The starting design was a nanobody set against a YbgC/FadM family acyl-CoA thioesterase from Alphaproteobacteria, touching it with all three CDRs and part of the framework. Every structure and every statement about binding here came from computation, with no experiment behind it.

Target sequence: MEADAEAGQRGREEHAFPVRIYYEDTDAGGIVYHAAYLRFAERARTELLRQLGYSNRCIAFAVVDCTVRYRRPARLDDALEVRTRPVEVGGATLSLAQSIWRAGELLVTLRIRIASLGDNGRPRRLPARLRHDFAQLQGEMGEG

Starting nanobody, numbered sequentially rather than by an antibody scheme: EVQLVESGGGLVQAGGSLRLSCVASGIIDDSYWMAWYRQPPGNERDWVATIGRSFRKYADSVKGRFTVSRDNAKNTLYLQMNSLEPEDTATYYCWDPYNQIWGQGTLVTVSS

Co-folded model of the target and the binder:
């Protein structure tokens, strides 16, 4: 219960992104390649940022570290949902918890830390507005 | 298949108000984020507001003047626009990012 509750966050604000599994995502046996889940998670993060107003703003991110736990495989034709919530907002990095579901069944969990990149490709401090947005999502505070 | 239909656009004088509606043909609920975008004449489509379960965010240009809300019983997303400025002139679009569906848009013209 505790592990699944953390991955699925009861009543907390989470962003949801749908994914349909196609042949290109699977091996010969119809099982999704372990690396494909990273691509699904990245697309979900990209869409989350776009909906917070950061798409097309030239904010570049790089993954600093990523931990993935594979509980059950996804298969050809599965309809998946990637859920994303922030877990830590630092000065230059943002840590996110992501989970991948097939209906009510948890398949994969990820913990990802990303860093904002400057024009020279080096890490830089997160924009203050972005830090505030993710802090609000983490604290479940609505705009008042 | 979800379809989105915006309404409520029109011509309004600066300082006025309008309320836009976006009716979804399928069920929507507060578990999923929805958004408003706008496309000023001759320009790219810009993000305006996003609404989640307990979360609402606005572009700086509309903060304090626009309010996003939804009525799940009516499958409808709203954008209340107050203190309108000529710069708010645009076609306004409802966006369902989960289903990746745009509405057809509703034109808002703010005269000076």
């Amino acid at each position: 219960m505790e592990a699944d509750a953390e991955a699925g966050q009861r009543g907390r604000e989470e962003h949801a992104f749908p994914v349909r599994i196609y042949y290109e995502d699977t091996d010969a046996g119809g099982i999704v390649y372990h690396a494909a889940y990273l691509r699904f998670a990245e697309r979900a993060r990209t869409e989350l940022l776009r909906q917070l107003g950061y798409s097309n703003r030239c904010i570049a991110f790089a993954v600093v570290d990523c931990t993935v736990r594979y509980r059950r495989p996804a298969r050809l034709d599965d309809a998946l949902e990637v859920r994303t919530r922030p877990v830590e907002v630092g000065g230059a990095t943002l840590s996110l918890a992501q989970s991948i579901w097939r209906a009510g069944e948890l398949l994969v969990t990820l913990r990802i830390r990303i860093a904002s990149l400057g024009d020279n490709g080096r890490p830089r401090r997160l924009p203050a507005r972005l830090r505030h947005d993710f802090a609000q999502l983490q604290g479940e505070m609505g705009e008042g | 298949e979800v379809q989105l239909v915006e309404s409520g656009g029109g011509l309004v004088q600066a300082g006025g108000s309008l309320r836009l509606s976006c009716v979804a043909s399928g069920i929507i609920d507060d578990s999923y984020w929805m958004a408003w975008y706008r496309q000023p004449p001759g320009n790219e489509r810009d993000w305006v507001a996003t609404i989640g379960r307990s979360f609402r965010k606005y572009a700086d240009s509309v903060k304090g003047r626009f309010t996003v809300s939804r009525d799940n019983a009516k499958n409808t997303l709203y954008l209340q626009m107050n203190s309108l400025e000529p710069e708010d002139t645009a076609t306004y679009y409802c966006w369902d990012p989960y289903n990746q569906i745009w509405g057809q848009g509703t034109l808002v013209t703010v005269s000076s």

The binder's Trp33, in CDR1, lay against the target's His15, Leu48, Gln51, Leu52 and Leu137 and hydrogen bonded to Glu13. From CDR2, Phe55 shared this largely nonpolar patch, Arg53 and Ser54 bonded to the target's Glu13, Thr50 bonded to the backbone of its Gln51, and Lys57 paired with its Asp133. Tyr32 of CDR1 and Tyr98 of CDR3 rested on the target strands carrying Ala16, Pro18 and Glu81, while framework Trp47 covered the target's Leu52 and Gly53.

The first design carried Ser54Asn in CDR2, and computed binding went up. Serine had bonded to the target's Glu13 through both side chain and backbone. Asparagine kept the backbone bond and reached the backbone of target Gly11, against which the binder's Arg53 now also packed. The longer amide may suit the exposed backbone of this loop. This became the best design so far.

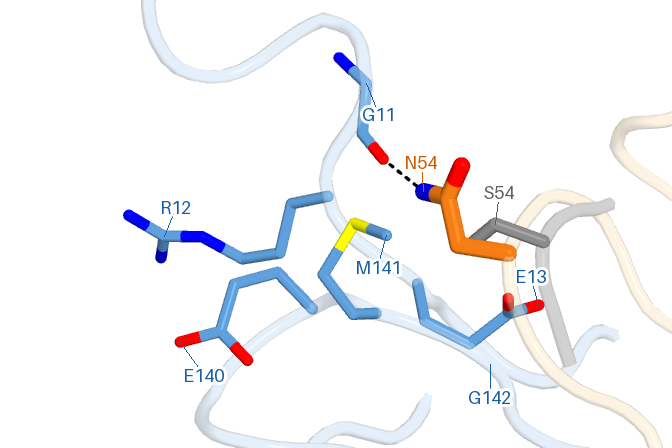
Ser54Asn near target Gly11, Arg12 and Glu13, with the old side chain in gray, the new one in orange and target residues in blue. The close-ups each come from a single predicted structure, whose polar contacts are dashed; the discussion ignores those that don't recur across predictions.

Tyr32Trp in CDR1, together with Arg56Lys in CDR2, was predicted to diminish binding. Tyr32 had packed on the target's Ala16 and Glu81 and hydrogen bonded to the latter, whereas tryptophan found no lasting contact. Position 56 only grazed the target with either side chain. The larger ring may have fitted poorly against the strands, though the two mutations were not tested apart. Neither was kept.

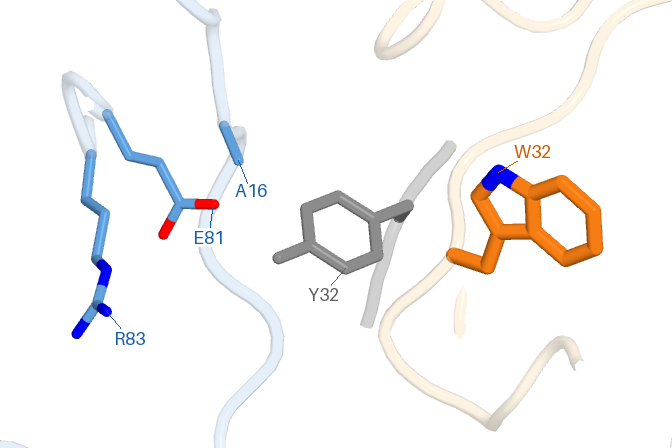
Tyr32Trp beside target Ala16, Glu81 and Arg83.

With Ser31Lys in CDR1, the modelled interface improved. Serine had only brushed the target's Glu14, but lysine formed a salt bridge with Glu81, which apparently outweighed the nearby positive charge of target Arg83. The binder's Trp33 also gained contacts with Met141 and the Glu14 backbone, and framework Glu44 paired with the target's Arg57. Lys31 was carried forward alongside Asn54.

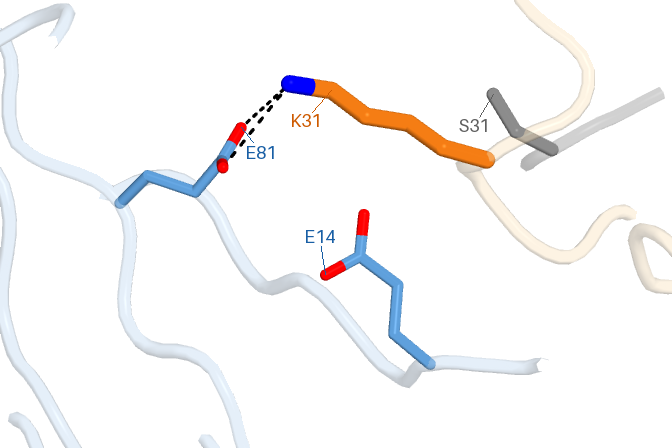
Ser31Lys with target Glu14 and Glu81.

The pair Trp33Asn and Tyr98Trp was computed to be strongly unfavorable, and the nanobody could no longer be placed reliably on the target. Trp33 had made the most extensive contacts of any binder residue, while Tyr98 packed on target Pro18. Putting a small polar amide where an indole had covered several leucines was the likelier cause, although a contribution from Trp98 could not be excluded. Both were discarded.

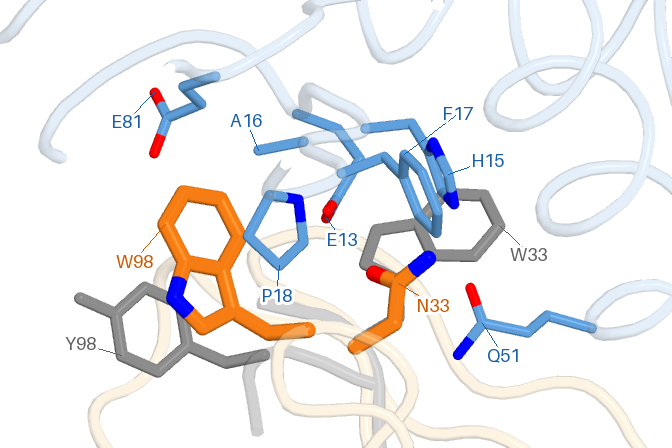
Trp33Asn and Tyr98Trp, laid onto the earlier pose, near target Glu13, His15, Pro18 and Gln51.

A design combining Asn54Gly with Gln100Arg in CDR3 was expected to be a weaker binder than the best so far. Glycine kept the backbone bond to target Glu13 and found another to Glu143, but lost the bond to Gly11. Arg100 gave up glutamine's faint contact with the target's Phe17 and Pro18. The binder's Arg53 and Trp33 also lost backbone bonds to target Arg12 and Glu14, so a looser hold on that loop may explain the decline. The pair was dropped.

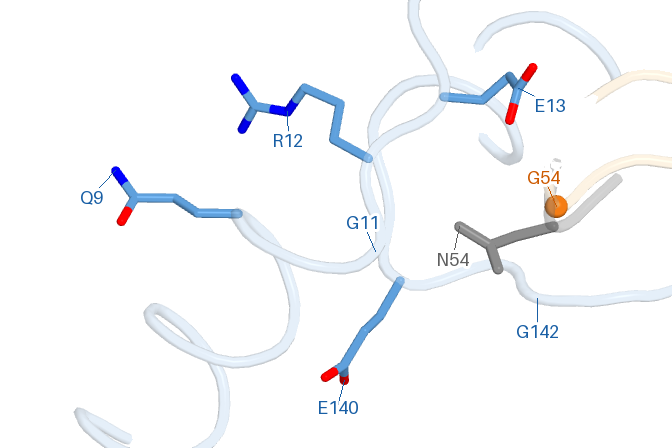
Asn54Gly near target Gly11, Arg12 and Glu13.

When Trp33Phe was paired with Arg53Gly, computed binding went down sharply and the pose shifted. Phenylalanine still packed on the target's His15, Leu48, Leu137 and Met141, but lost Glu13, Gln51 and Leu52, and it has no ring NH to donate a hydrogen bond. Gly53 retained none of arginine's contacts with target Arg10, Arg12 and Glu13. Both mutations removed links to Glu13, so either could have mattered, and neither was retained.

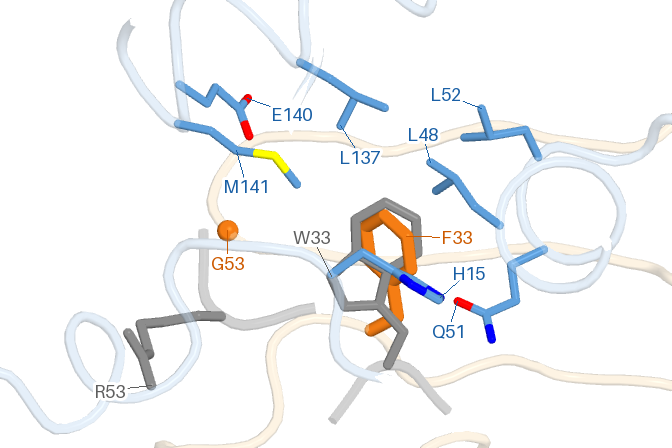
Trp33Phe and Arg53Gly, with target His15, Leu48, Gln51, Leu52 and Leu137.

Tyr32Glu and Ala59Val, made together, were predicted to diminish binding severely, leaving no trustworthy pose. Tyr32 had packed on target Ala16 and bonded to Glu81, while Ala59 in CDR2 had scarcely reached target Arg129. A new carboxylate beside Glu81 would plausibly be repelled and could compete for the binder's own Lys31, though the valine's share remained unknown. The best design so far stood.

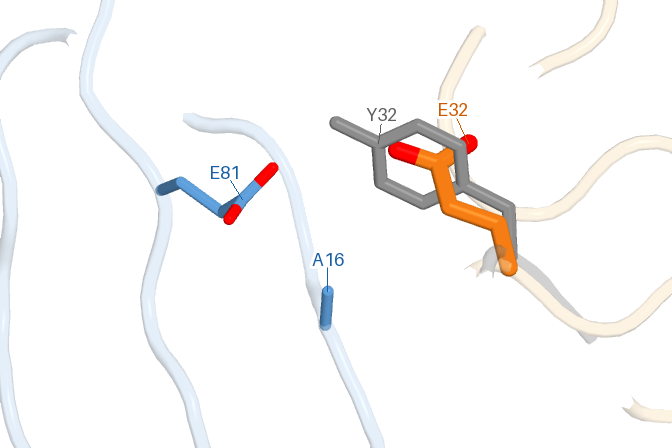
Tyr32Glu, laid onto the earlier pose, beside target Ala16 and Glu81.

After Arg53Pro alone, the modelled interface deteriorated greatly. Arginine had packed on the target's Arg10 and hydrogen bonded to Arg12 and Glu13, whereas proline only skimmed that loop. The binder's Trp33 also lost its hold on target Glu13 and Glu14. Proline has no backbone NH and restricts the chain's shape, so it probably disturbed the way CDR2 met the loop. Arg53 stayed.

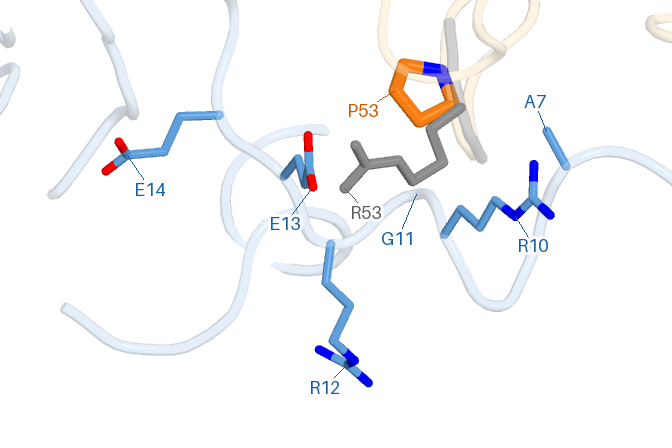
Arg53Pro along the target loop from Arg10 to Glu14.

Lys57Arg in CDR2 with Pro97Gly in CDR3 was computed to be favorable. The new arginine preserved the packing on target Leu52 and the salt bridge to Asp133, still close to the like-charged Arg129, but lost lysine's bond to the Leu52 backbone. Glycine gave up most of proline's contact with target Gln51. These contacts did not account for the gain, and it could not be assigned to either mutation. Both joined the best design so far.

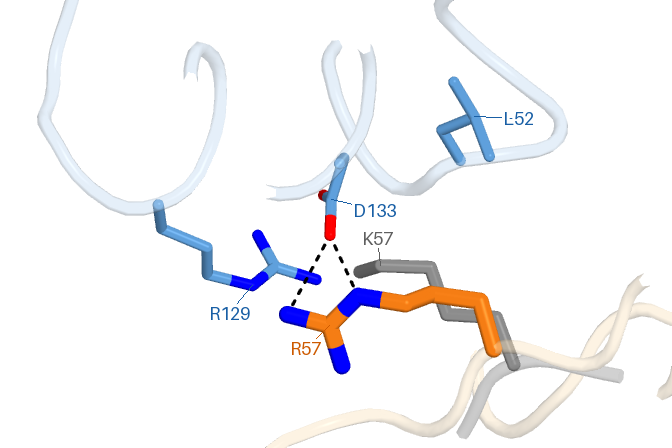
Lys57Arg among target Leu52, Arg129 and Asp133.

Next came Asp30Tyr in CDR1 and Arg56Val in CDR2, and computed binding went up. Tyr30 lost aspartate's salt bridge to target Arg10 and made no stable contact of its own, and position 56 had none before or after. Elsewhere, the binder's Tyr32 gained packing on Phe17, and its Arg57 moved its packing from Asp133 to Gln136. Any benefit was therefore probably indirect. Both mutations were carried forward.

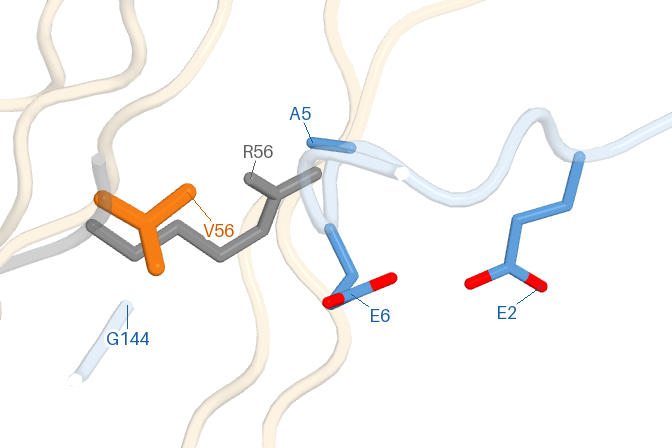
Arg56Val near target Glu2, Ala5, Glu6 and Gly144.

Tyr32Gly left computed binding about where it was. Tyrosine's packing on the target's Ala16, Phe17, Pro18 and Glu81 disappeared, along with its hydrogen bond. The pose shifted, however, so that Gly32 bonded through its backbone to target Gln51 and the binder's Lys31 made a backbone bond with Ala16. These new contacts may have compensated for the missing ring. The mutation was not adopted.

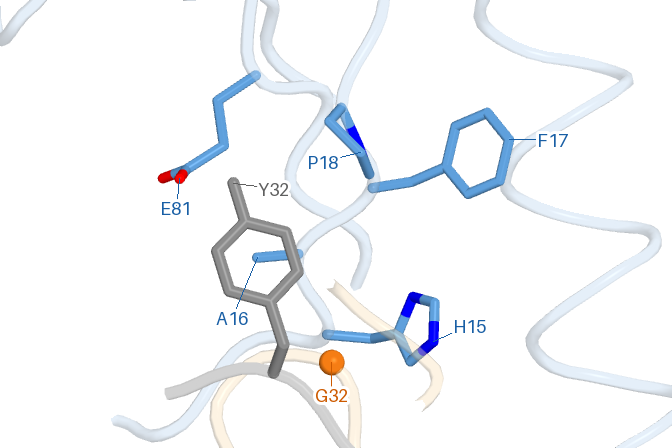
Tyr32Gly over target His15 to Pro18 and Glu81.

Tyr32His likewise made no appreciable difference to the modelled interface. Histidine held none of tyrosine's contacts steadily, while the binder's Trp33 gained contacts with Glu14 and Gln51 and lost one with Leu52. This suggested that the ring at position 32 contributed less than its many contacts implied. Tyrosine remained in place.

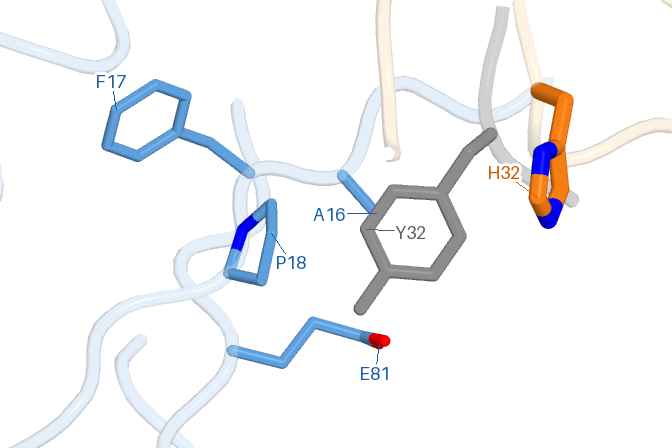
Tyr32His facing target Ala16, Phe17, Pro18 and Glu81.

Tyr32Phe was computed to be roughly neutral. Phenylalanine packed on the same target residues as tyrosine but could not hydrogen bond to Glu81, so the hydroxyl appeared dispensable. Since glycine and histidine were also tolerated, the earlier declines with tryptophan and glutamate more likely reflected bulk, charge or the accompanying mutations than lost tyrosine contacts. The best design so far was unchanged.

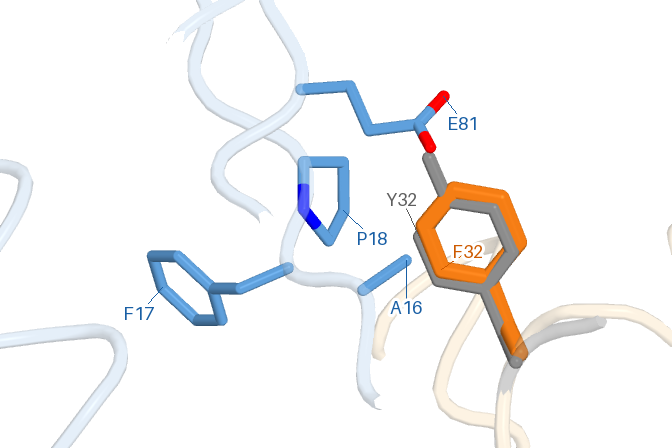
Tyr32Phe with target Ala16, Phe17, Pro18 and Glu81.

The single mutation Trp33Val was expected to give a far weaker binder, and no dependable pose emerged. Valine is nonpolar, but it is presumably too short to span the target's His15, Leu48, Gln51, Leu52 and Leu137, and its side chain cannot bond to Glu13. This isolated the importance of Trp33, as the asparagine and phenylalanine designs could not. Tryptophan was kept.

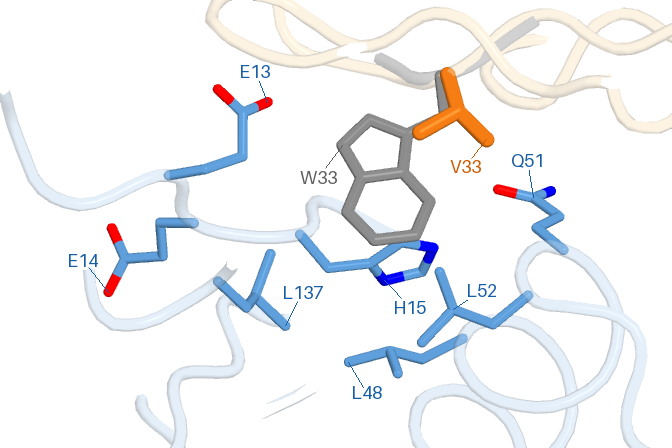
Trp33Val, laid onto the earlier pose, among target Glu13, His15, Leu48, Gln51, Leu52 and Leu137.

With Thr50Ile and Val56Trp, both in CDR2, computed binding went down steeply and the placement became uncertain. Thr50 had packed on target Gln51 and bonded to its backbone, while Val56 had no regular contact. Isoleucine removes the hydroxyl and adds bulk, which may have disrupted that close fit, but the large Trp56 could also have interfered. Neither was carried forward.

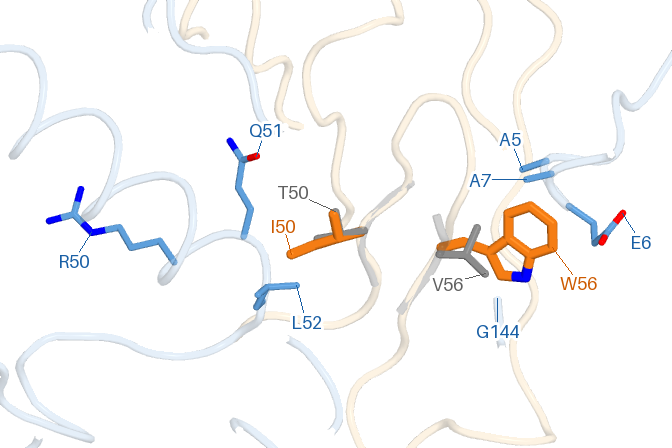
Thr50Ile and Val56Trp, laid onto the earlier pose, near target Ala5 to Ala7 and Arg50 to Leu52.

The best design overall carried Asp30Tyr, Ser31Lys, Ser54Asn, Arg56Val, Lys57Arg and Pro97Gly. It was expected to be a much stronger binder than the starting nanobody, and its interface was modelled with confidence.

Final sequence: EVQLVESGGGLVQAGGSLRLSCVASGIIDYKYWMAWYRQPPGNERDWVATIGRNFVRYADSVKGRFTVSRDNAKNTLYLQMNSLEPEDTATYYCWDGYNQIWGQGTLVTVSS

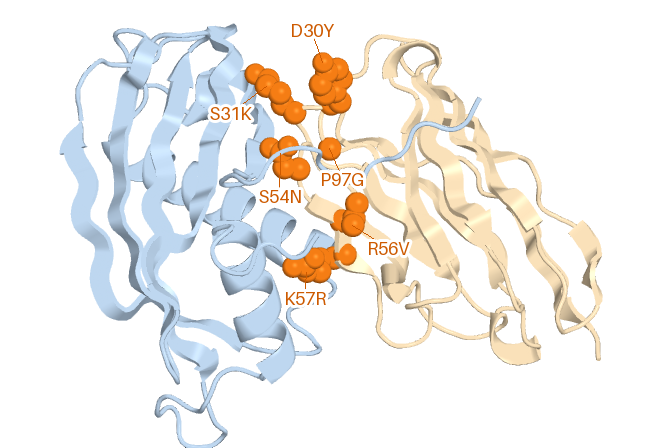
The final complex, with the target in pale blue, the binder in pale orange and side chains that differ from the start as orange spheres.

For this target, the predictions favored above all a tryptophan at binder position 33, covering the target's His15, Leu48, Gln51, Leu52 and Leu137 and bonding to Glu13. They favored CDR2 holding the loop around Glu13 through Arg53 and Asn54, and a lysine at 31 pairing with target Glu81. The best design also used Phe55 and Trp47 on the nonpolar patch, a small hydroxyl at 50 against the target's Gln51 backbone, and a positive side chain at 57 facing target Asp133, though none of these was tested alone. Position 32 accepted tyrosine, phenylalanine, histidine or glycine. The clearest things to avoid were a smaller side chain at 33 and proline at 53. Glutamate or tryptophan at 32, glycine at 53 or 54 and isoleucine at 50 also warranted caution, although each was disfavored only in combination with another mutation.